Designing a minibinder against a Marseillevirus MORN repeat protein

A phenylalanine stood out on the strands of the target, a MORN repeat-containing protein from Marseillevirus, in a site that mixed hydrophobic side chains with lysines and arginines.

Target sequence: MRLSVDSPKKPKTMQNFLSKVFMWKMSITTLVEKNGQTTKSFPRTILSGPAKGQTYIERVTKTLRKTFSVLEGTQVRHAPFLSTEETETLSSVWSSVQGALVEKKSVFRKDVEKFYENGKIEGELTQRNWLYHPRKQEMRLVSTITCFYKQGLGHGAREMRSASGKIVKSWTFEQGKLVE

Starting minibinder, 93 residues: DDDDDNIIIVLNITEDEDVQVDVSVDLEKNEINIVIVVIDKDGKKKVYKYRRKVENLGESEIGEPVVDIEDDDDGTYDVFIFIMYDNLDDDDD

That phenylalanine, target Phe108, lay against Val66 and Asp68 of binder strand 6 and Phe82 of strand 7. All structures and all shifts in binding described here were computed predictions, and none was checked by experiment. Each step altered the best design so far and was compared with it, and swaps were carried forward only when the result ranked higher. Residues belong to the binder unless marked as the target's.

1. The loop swaps E59D and D72N left the ranking about level. Glu59 had only grazed target Val97, and aspartate found no lasting partner. Neutral Asn72 gave up a salt bridge to target Arg158, which suggested that this bridge was dispensable here. The starting design stayed.

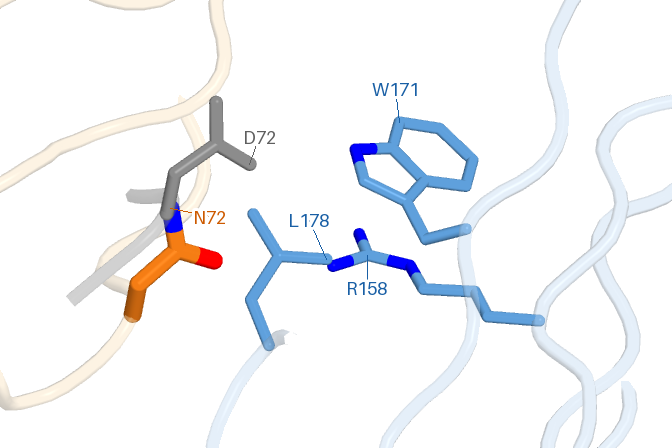
D72N is shown with the old side chain in gray, the new in orange, and target Arg158, Trp171 and Leu178 in blue. These views use one predicted model apiece and draw its polar contacts as dashes; only those that persist from model to model count as bonds in the text.

2. D68N in strand 6, with L88D in a loop, ranked lower. Asn68 still rested on target Phe108, but a hydrogen bond replaced the salt bridge to target Lys110. Asp88 lost leucine's faint touch on target Arg135. The lysine may have preferred a charged partner, though neither swap was tested alone.

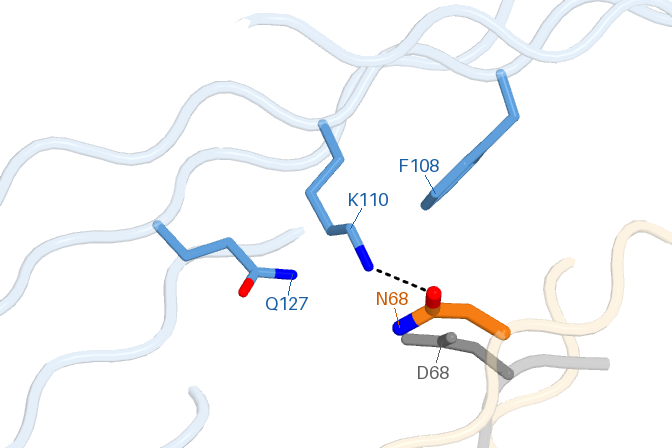
D68N is shown with target Phe108, Lys110 and Gln127.

3. Pairing D1Y at the N-terminus with D86E in strand 7 gave a predicted loss. Tyr1 traded a salt bridge to target Lys166 for packing on target Val168. The longer Glu86 kept target His133 and Arg135 as partners and also bridged to target Arg140. An added salt bridge thus did not guarantee a better design.

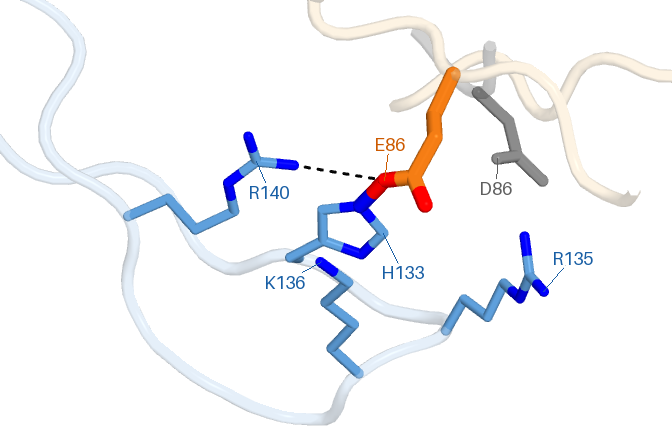
D86E appears beside target His133, Arg135 and Arg140.

4. S60V in strand 5 and M84R in strand 7 ranked higher, and both were kept. Val60 lost serine's backbone hydrogen bond to target Lys104. Met84 had lain against target Leu131, His133 and Arg140, whereas arginine met target His133 and Pro134. Elsewhere, Asp18 gained a salt bridge to target Arg44, and Glu70 engaged target Gln127 and Arg158. The benefit may therefore have been partly indirect.

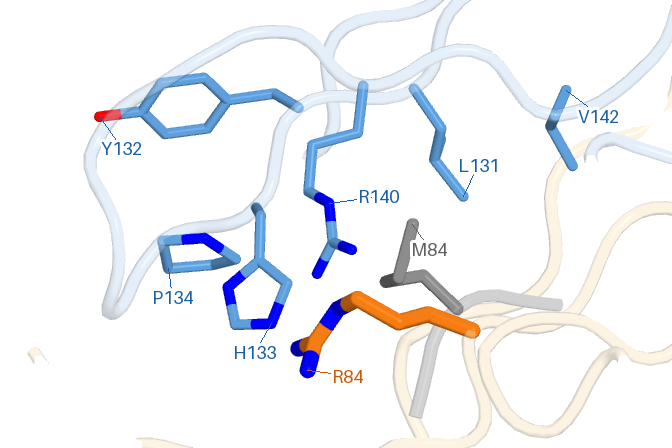
M84R is drawn with target Leu131, His133, Pro134 and Arg140.

5. V35A in strand 3, E64G in a loop and R84M in strand 7 underperformed in silico. Methionine recovered its earlier contacts, Gly64 had no side chain to lay against target Lys104, and Ala35 only brushed target Leu47. Glu70 also lost its hydrogen bond to target Gln127. The result fitted a preference for arginine at 84, but glycine's flexibility could also have contributed.

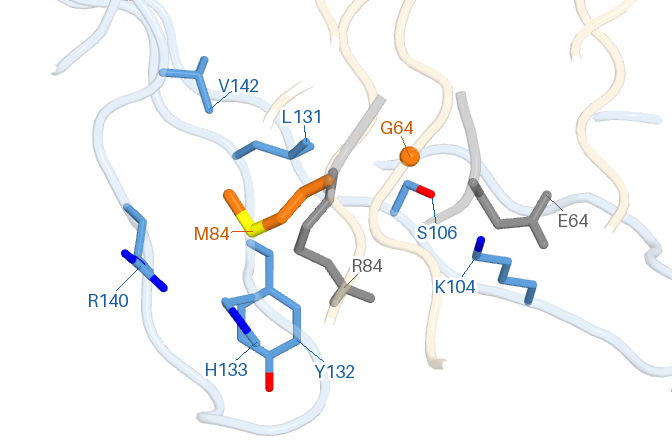
R84M and E64G are shown with target Lys104, Leu131, His133 and Arg140.

6. With D2E in the N-terminal loop and F82W in strand 7, the predicted effect was strongly negative. Position 2 lost only a marginal contact with target Lys166. Trp82 kept phenylalanine's partners, target Phe108, Val142 and Met160, and added target Ser143, but Glu70 and Asp78 lost their salt bridges to target Arg158. The larger ring probably fitted at the expense of its neighbours.

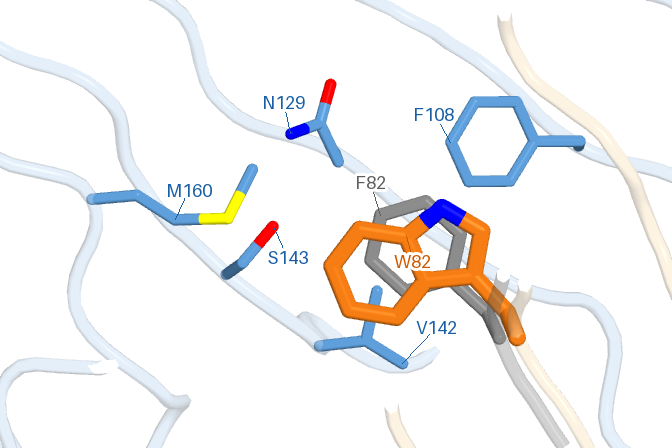
F82W appears among target Phe108, Val142, Ser143 and Met160.

7. Q20W in strand 2 and D91Q in the C-terminal loop ranked lower. Trp20 still touched target Leu47 but lacked glutamine's hydrogen bond to the backbone of target Thr45. Gln91 gave up the salt bridge to target Arg135. Either missing polar contact could have been responsible.

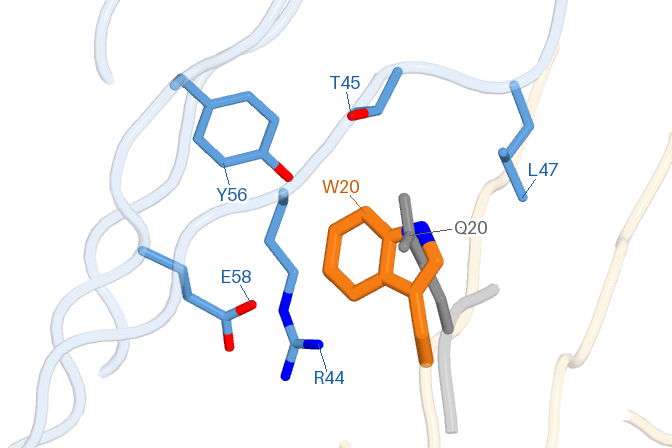
Q20W is shown near target Arg44, Thr45 and Leu47.

8. Q20W, now with its strand 2 neighbour D22N, brought a predicted loss. Neither new side chain held on to the target, so their contacts with target Thr45, Leu47 and Ser48 disappeared, as did the bridge from Asp18 to target Arg44. Tryptophan, common to this step and the previous one, was the likelier cause.

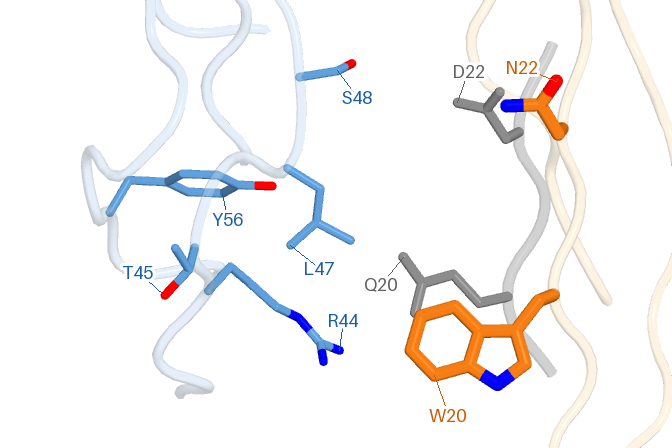
Q20W and D22N are drawn with target Thr45, Leu47 and Ser48.

9. D5F in the N-terminal loop and Q20D in strand 2 ranked far lower. Phe5 could not replace aspartate's salt bridge to target Arg140. Asp20, shorter than glutamine and lacking its hydrogen-bond donor, lost target Thr45 and Leu47, while Asp18 parted from target Arg44. Damage in separate regions may have added up.

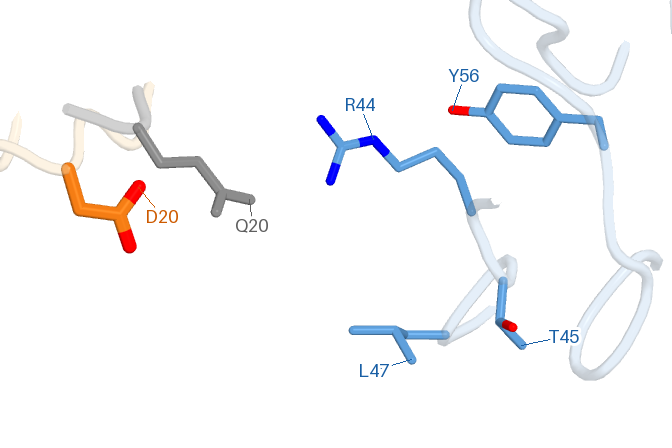
Q20D appears beside target Arg44, Thr45 and Leu47.

10. Q20K in strand 2 with F82L in strand 7 produced a large predicted loss. Lys20 kept none of glutamine's contacts and put a positive charge near target Arg44. Leu82 still met target Phe108 and Val142 but no longer reached target Met160. Together with step 6, this suggested a patch sized for phenylalanine, although both steps included another swap.

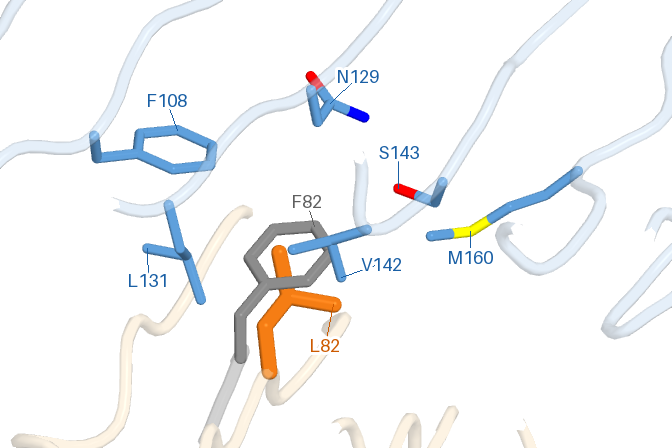
F82L is shown with target Phe108, Val142 and Met160.

11. N6V in strand 1 and V25P in strand 2 outperformed the best design so far in silico and were carried forward. Val6 lay against target Val142 as asparagine had, plausibly a better match for that nonpolar side chain. Position 25 had no stable target contact before or after. Arg84 newly packed against target Leu131 and hydrogen-bonded to its backbone, offering another possible explanation.

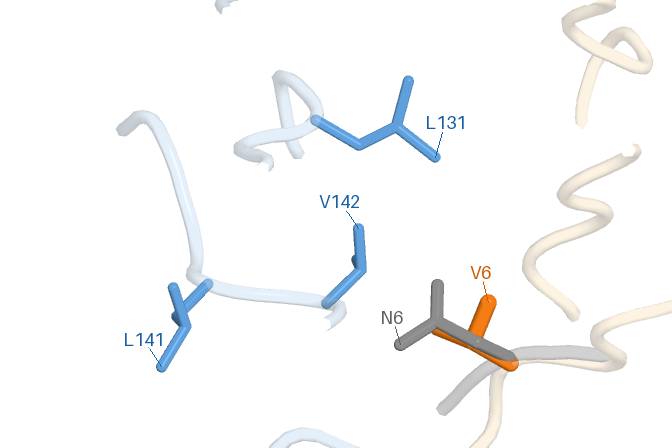
N6V is drawn beside target Leu131, Leu141 and Val142.

12. For D1Y and D3Q in the N-terminal loop, plus R84L in strand 7, the predicted effect was negative. Tyr1 lost a glancing contact with target Ser164, and Gln3 lost a salt bridge to target Arg140. Leu84 kept target His133 but let go of target Leu131. A leucine side chain cannot donate a hydrogen bond, which may have contributed.

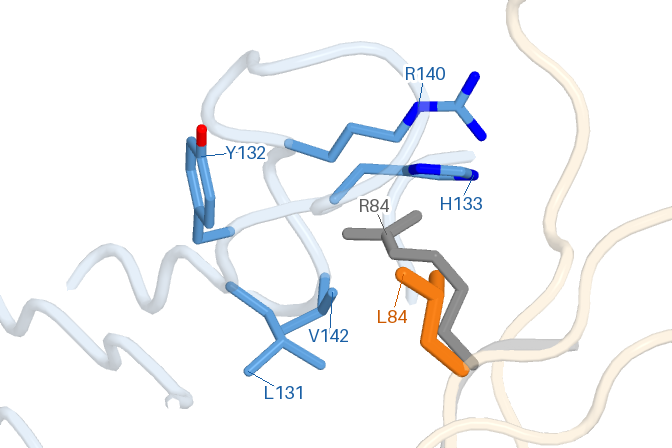
R84L appears with target Leu131, His133 and Arg140.

13. V10T in strand 1 and F80Q in strand 7 ranked lower. Valine had packed against target Lys169, which threonine merely skimmed. Phe80 had covered target Ile145 and Met160, while glutamine reached only the methionine. Both swaps added polarity where the target apparently favored nonpolar packing.

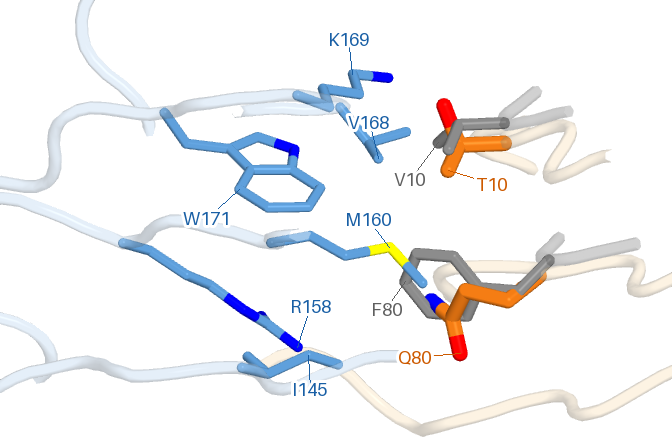
F80Q and V10T are shown with target Ile145, Met160, Val168 and Lys169.

14. D22G, N33V and Y48K, in strands 2, 3 and 4, made no clear predicted difference and were not adopted. Gly22 dropped the hydrogen bond to target Ser48, while positions 33 and 48 remained without steady partners. Glu64 moved from target Lys104 to target Val93, and Asp2 gained a salt bridge to target Lys166. Gains and losses may have cancelled.

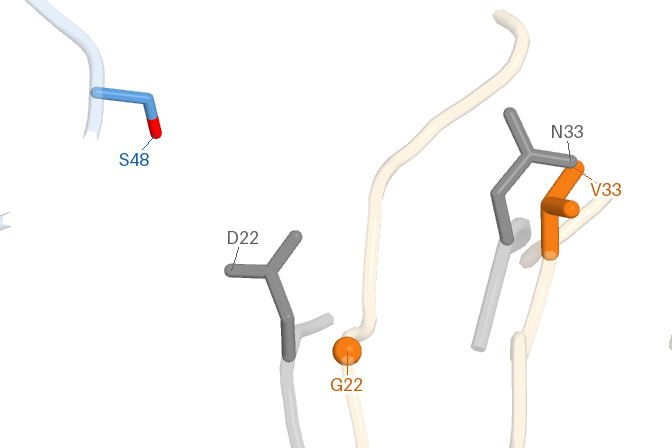
D22G and N33V are drawn with target Ser48.

15. The loop swaps D4A and D74G underperformed by a wide margin in silico. Ala4 lost aspartate's hydrogen bond to target Ser164, while position 74 had no lasting contact in either form. The binder shifted on the target, and Asp72 lost its bridge to target Arg158. The local contacts alone did not explain so large a drop.

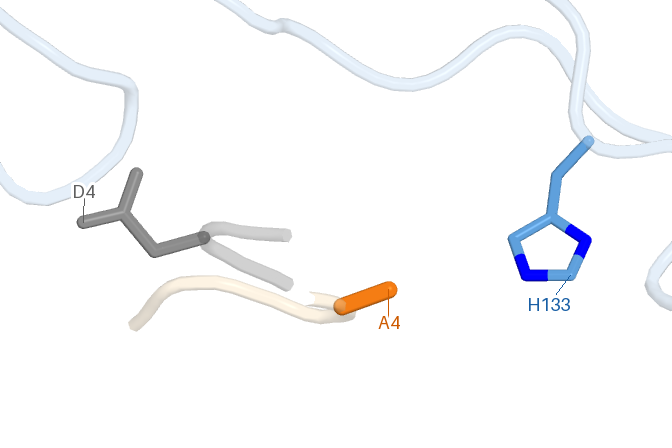
D4A is shown with target His133, the old binder laid onto the new pose.

16. D22G and N33V in strands 2 and 3, now with the loop swap E64P, gave a predicted gain and were kept. Gly22 lost the bond to target Ser48 and grazed target Leu47, while Val33 lightly touched that serine. Pro64 gave up a salt bridge to target Lys104 but packed against both it and target Val93. Asp3 also took over from Asp4 in bonding to target Ser164. Comparison with step 14 pointed to the rigid, nonpolar proline, though the absence of Y48K could also have mattered.

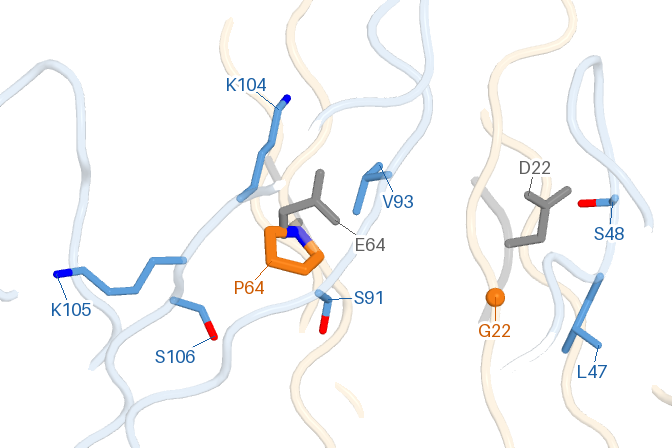
E64P and D22G appear with target Leu47, Ser48, Val93 and Lys104.

17. V6E in strand 1 and V66S in strand 6 ranked far lower. Glu6 still touched target Val142, and Ser66 stayed on target Phe108 while adding a hydrogen bond to target Ser106. Arg84 lost its bond to the backbone of target Leu131. Pulling charged or polar groups out of water and onto hydrophobic residues probably cost more than the new bond returned.

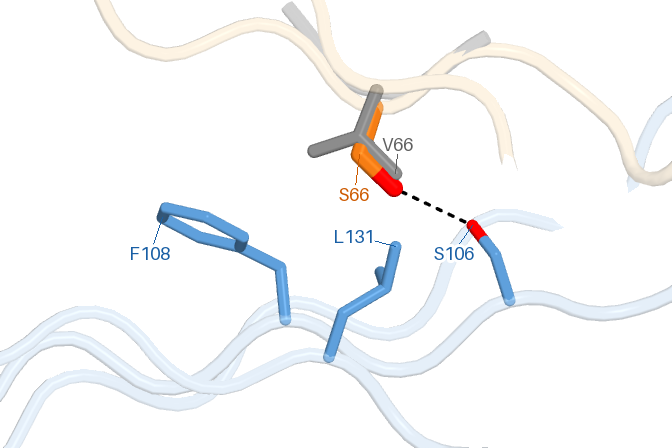
V66S is shown beside target Ser106, Phe108 and Leu131.

The best design overall came from step 16 and ranked far higher than the start. It carried N6V, D22G, V25P, N33V, S60V, E64P and M84R.

Final sequence: DDDDDVIIIVLNITEDEDVQVGVSPDLEKNEIVIVIVVIDKDGKKKVYKYRRKVENLGEVEIGPPVVDIEDDDDGTYDVFIFIRYDNLDDDDD

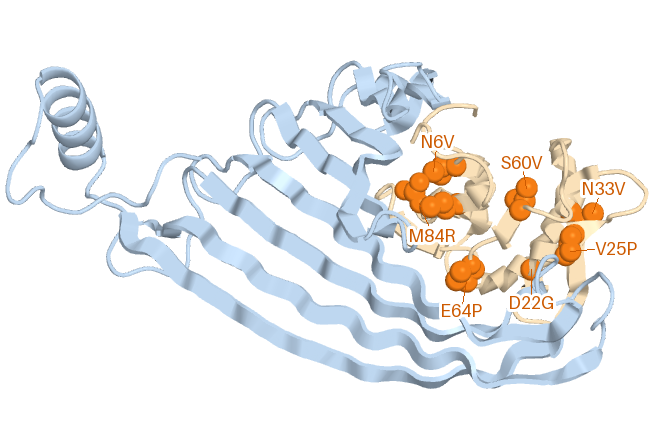
The whole final complex is shown with the target in pale blue, the binder in pale orange, and side chains that differ from the start as orange spheres.

Because swaps always came in groups, the preferences at single positions remained inferences. The predictions favored a hydrophobic centre: phenylalanine at 82 against target Phe108, Val142 and Met160, phenylalanine at 80 against target Ile145, Met160 and Trp171, and small nonpolar side chains such as valine at 6, 10 and 66. Beside it they favored proline at 64 against target Val93 and Lys104, and arginine at 84, long enough to lie on target His133 and bond to the backbone of target Leu131. Acids at 68, 70, 78 and 86 complemented target Lys110, Arg158 and Arg135.

The predictions disfavored resizing Phe82, making the hydrophobic positions polar, and neutralizing Asp68. Designs that replaced Gln20 or removed acids from the N-terminal loop also ranked lower, although most of those residues had no steady contact in the final model. On this target, matching each side chain's size and polarity to its surroundings appeared to count for more than adding contacts.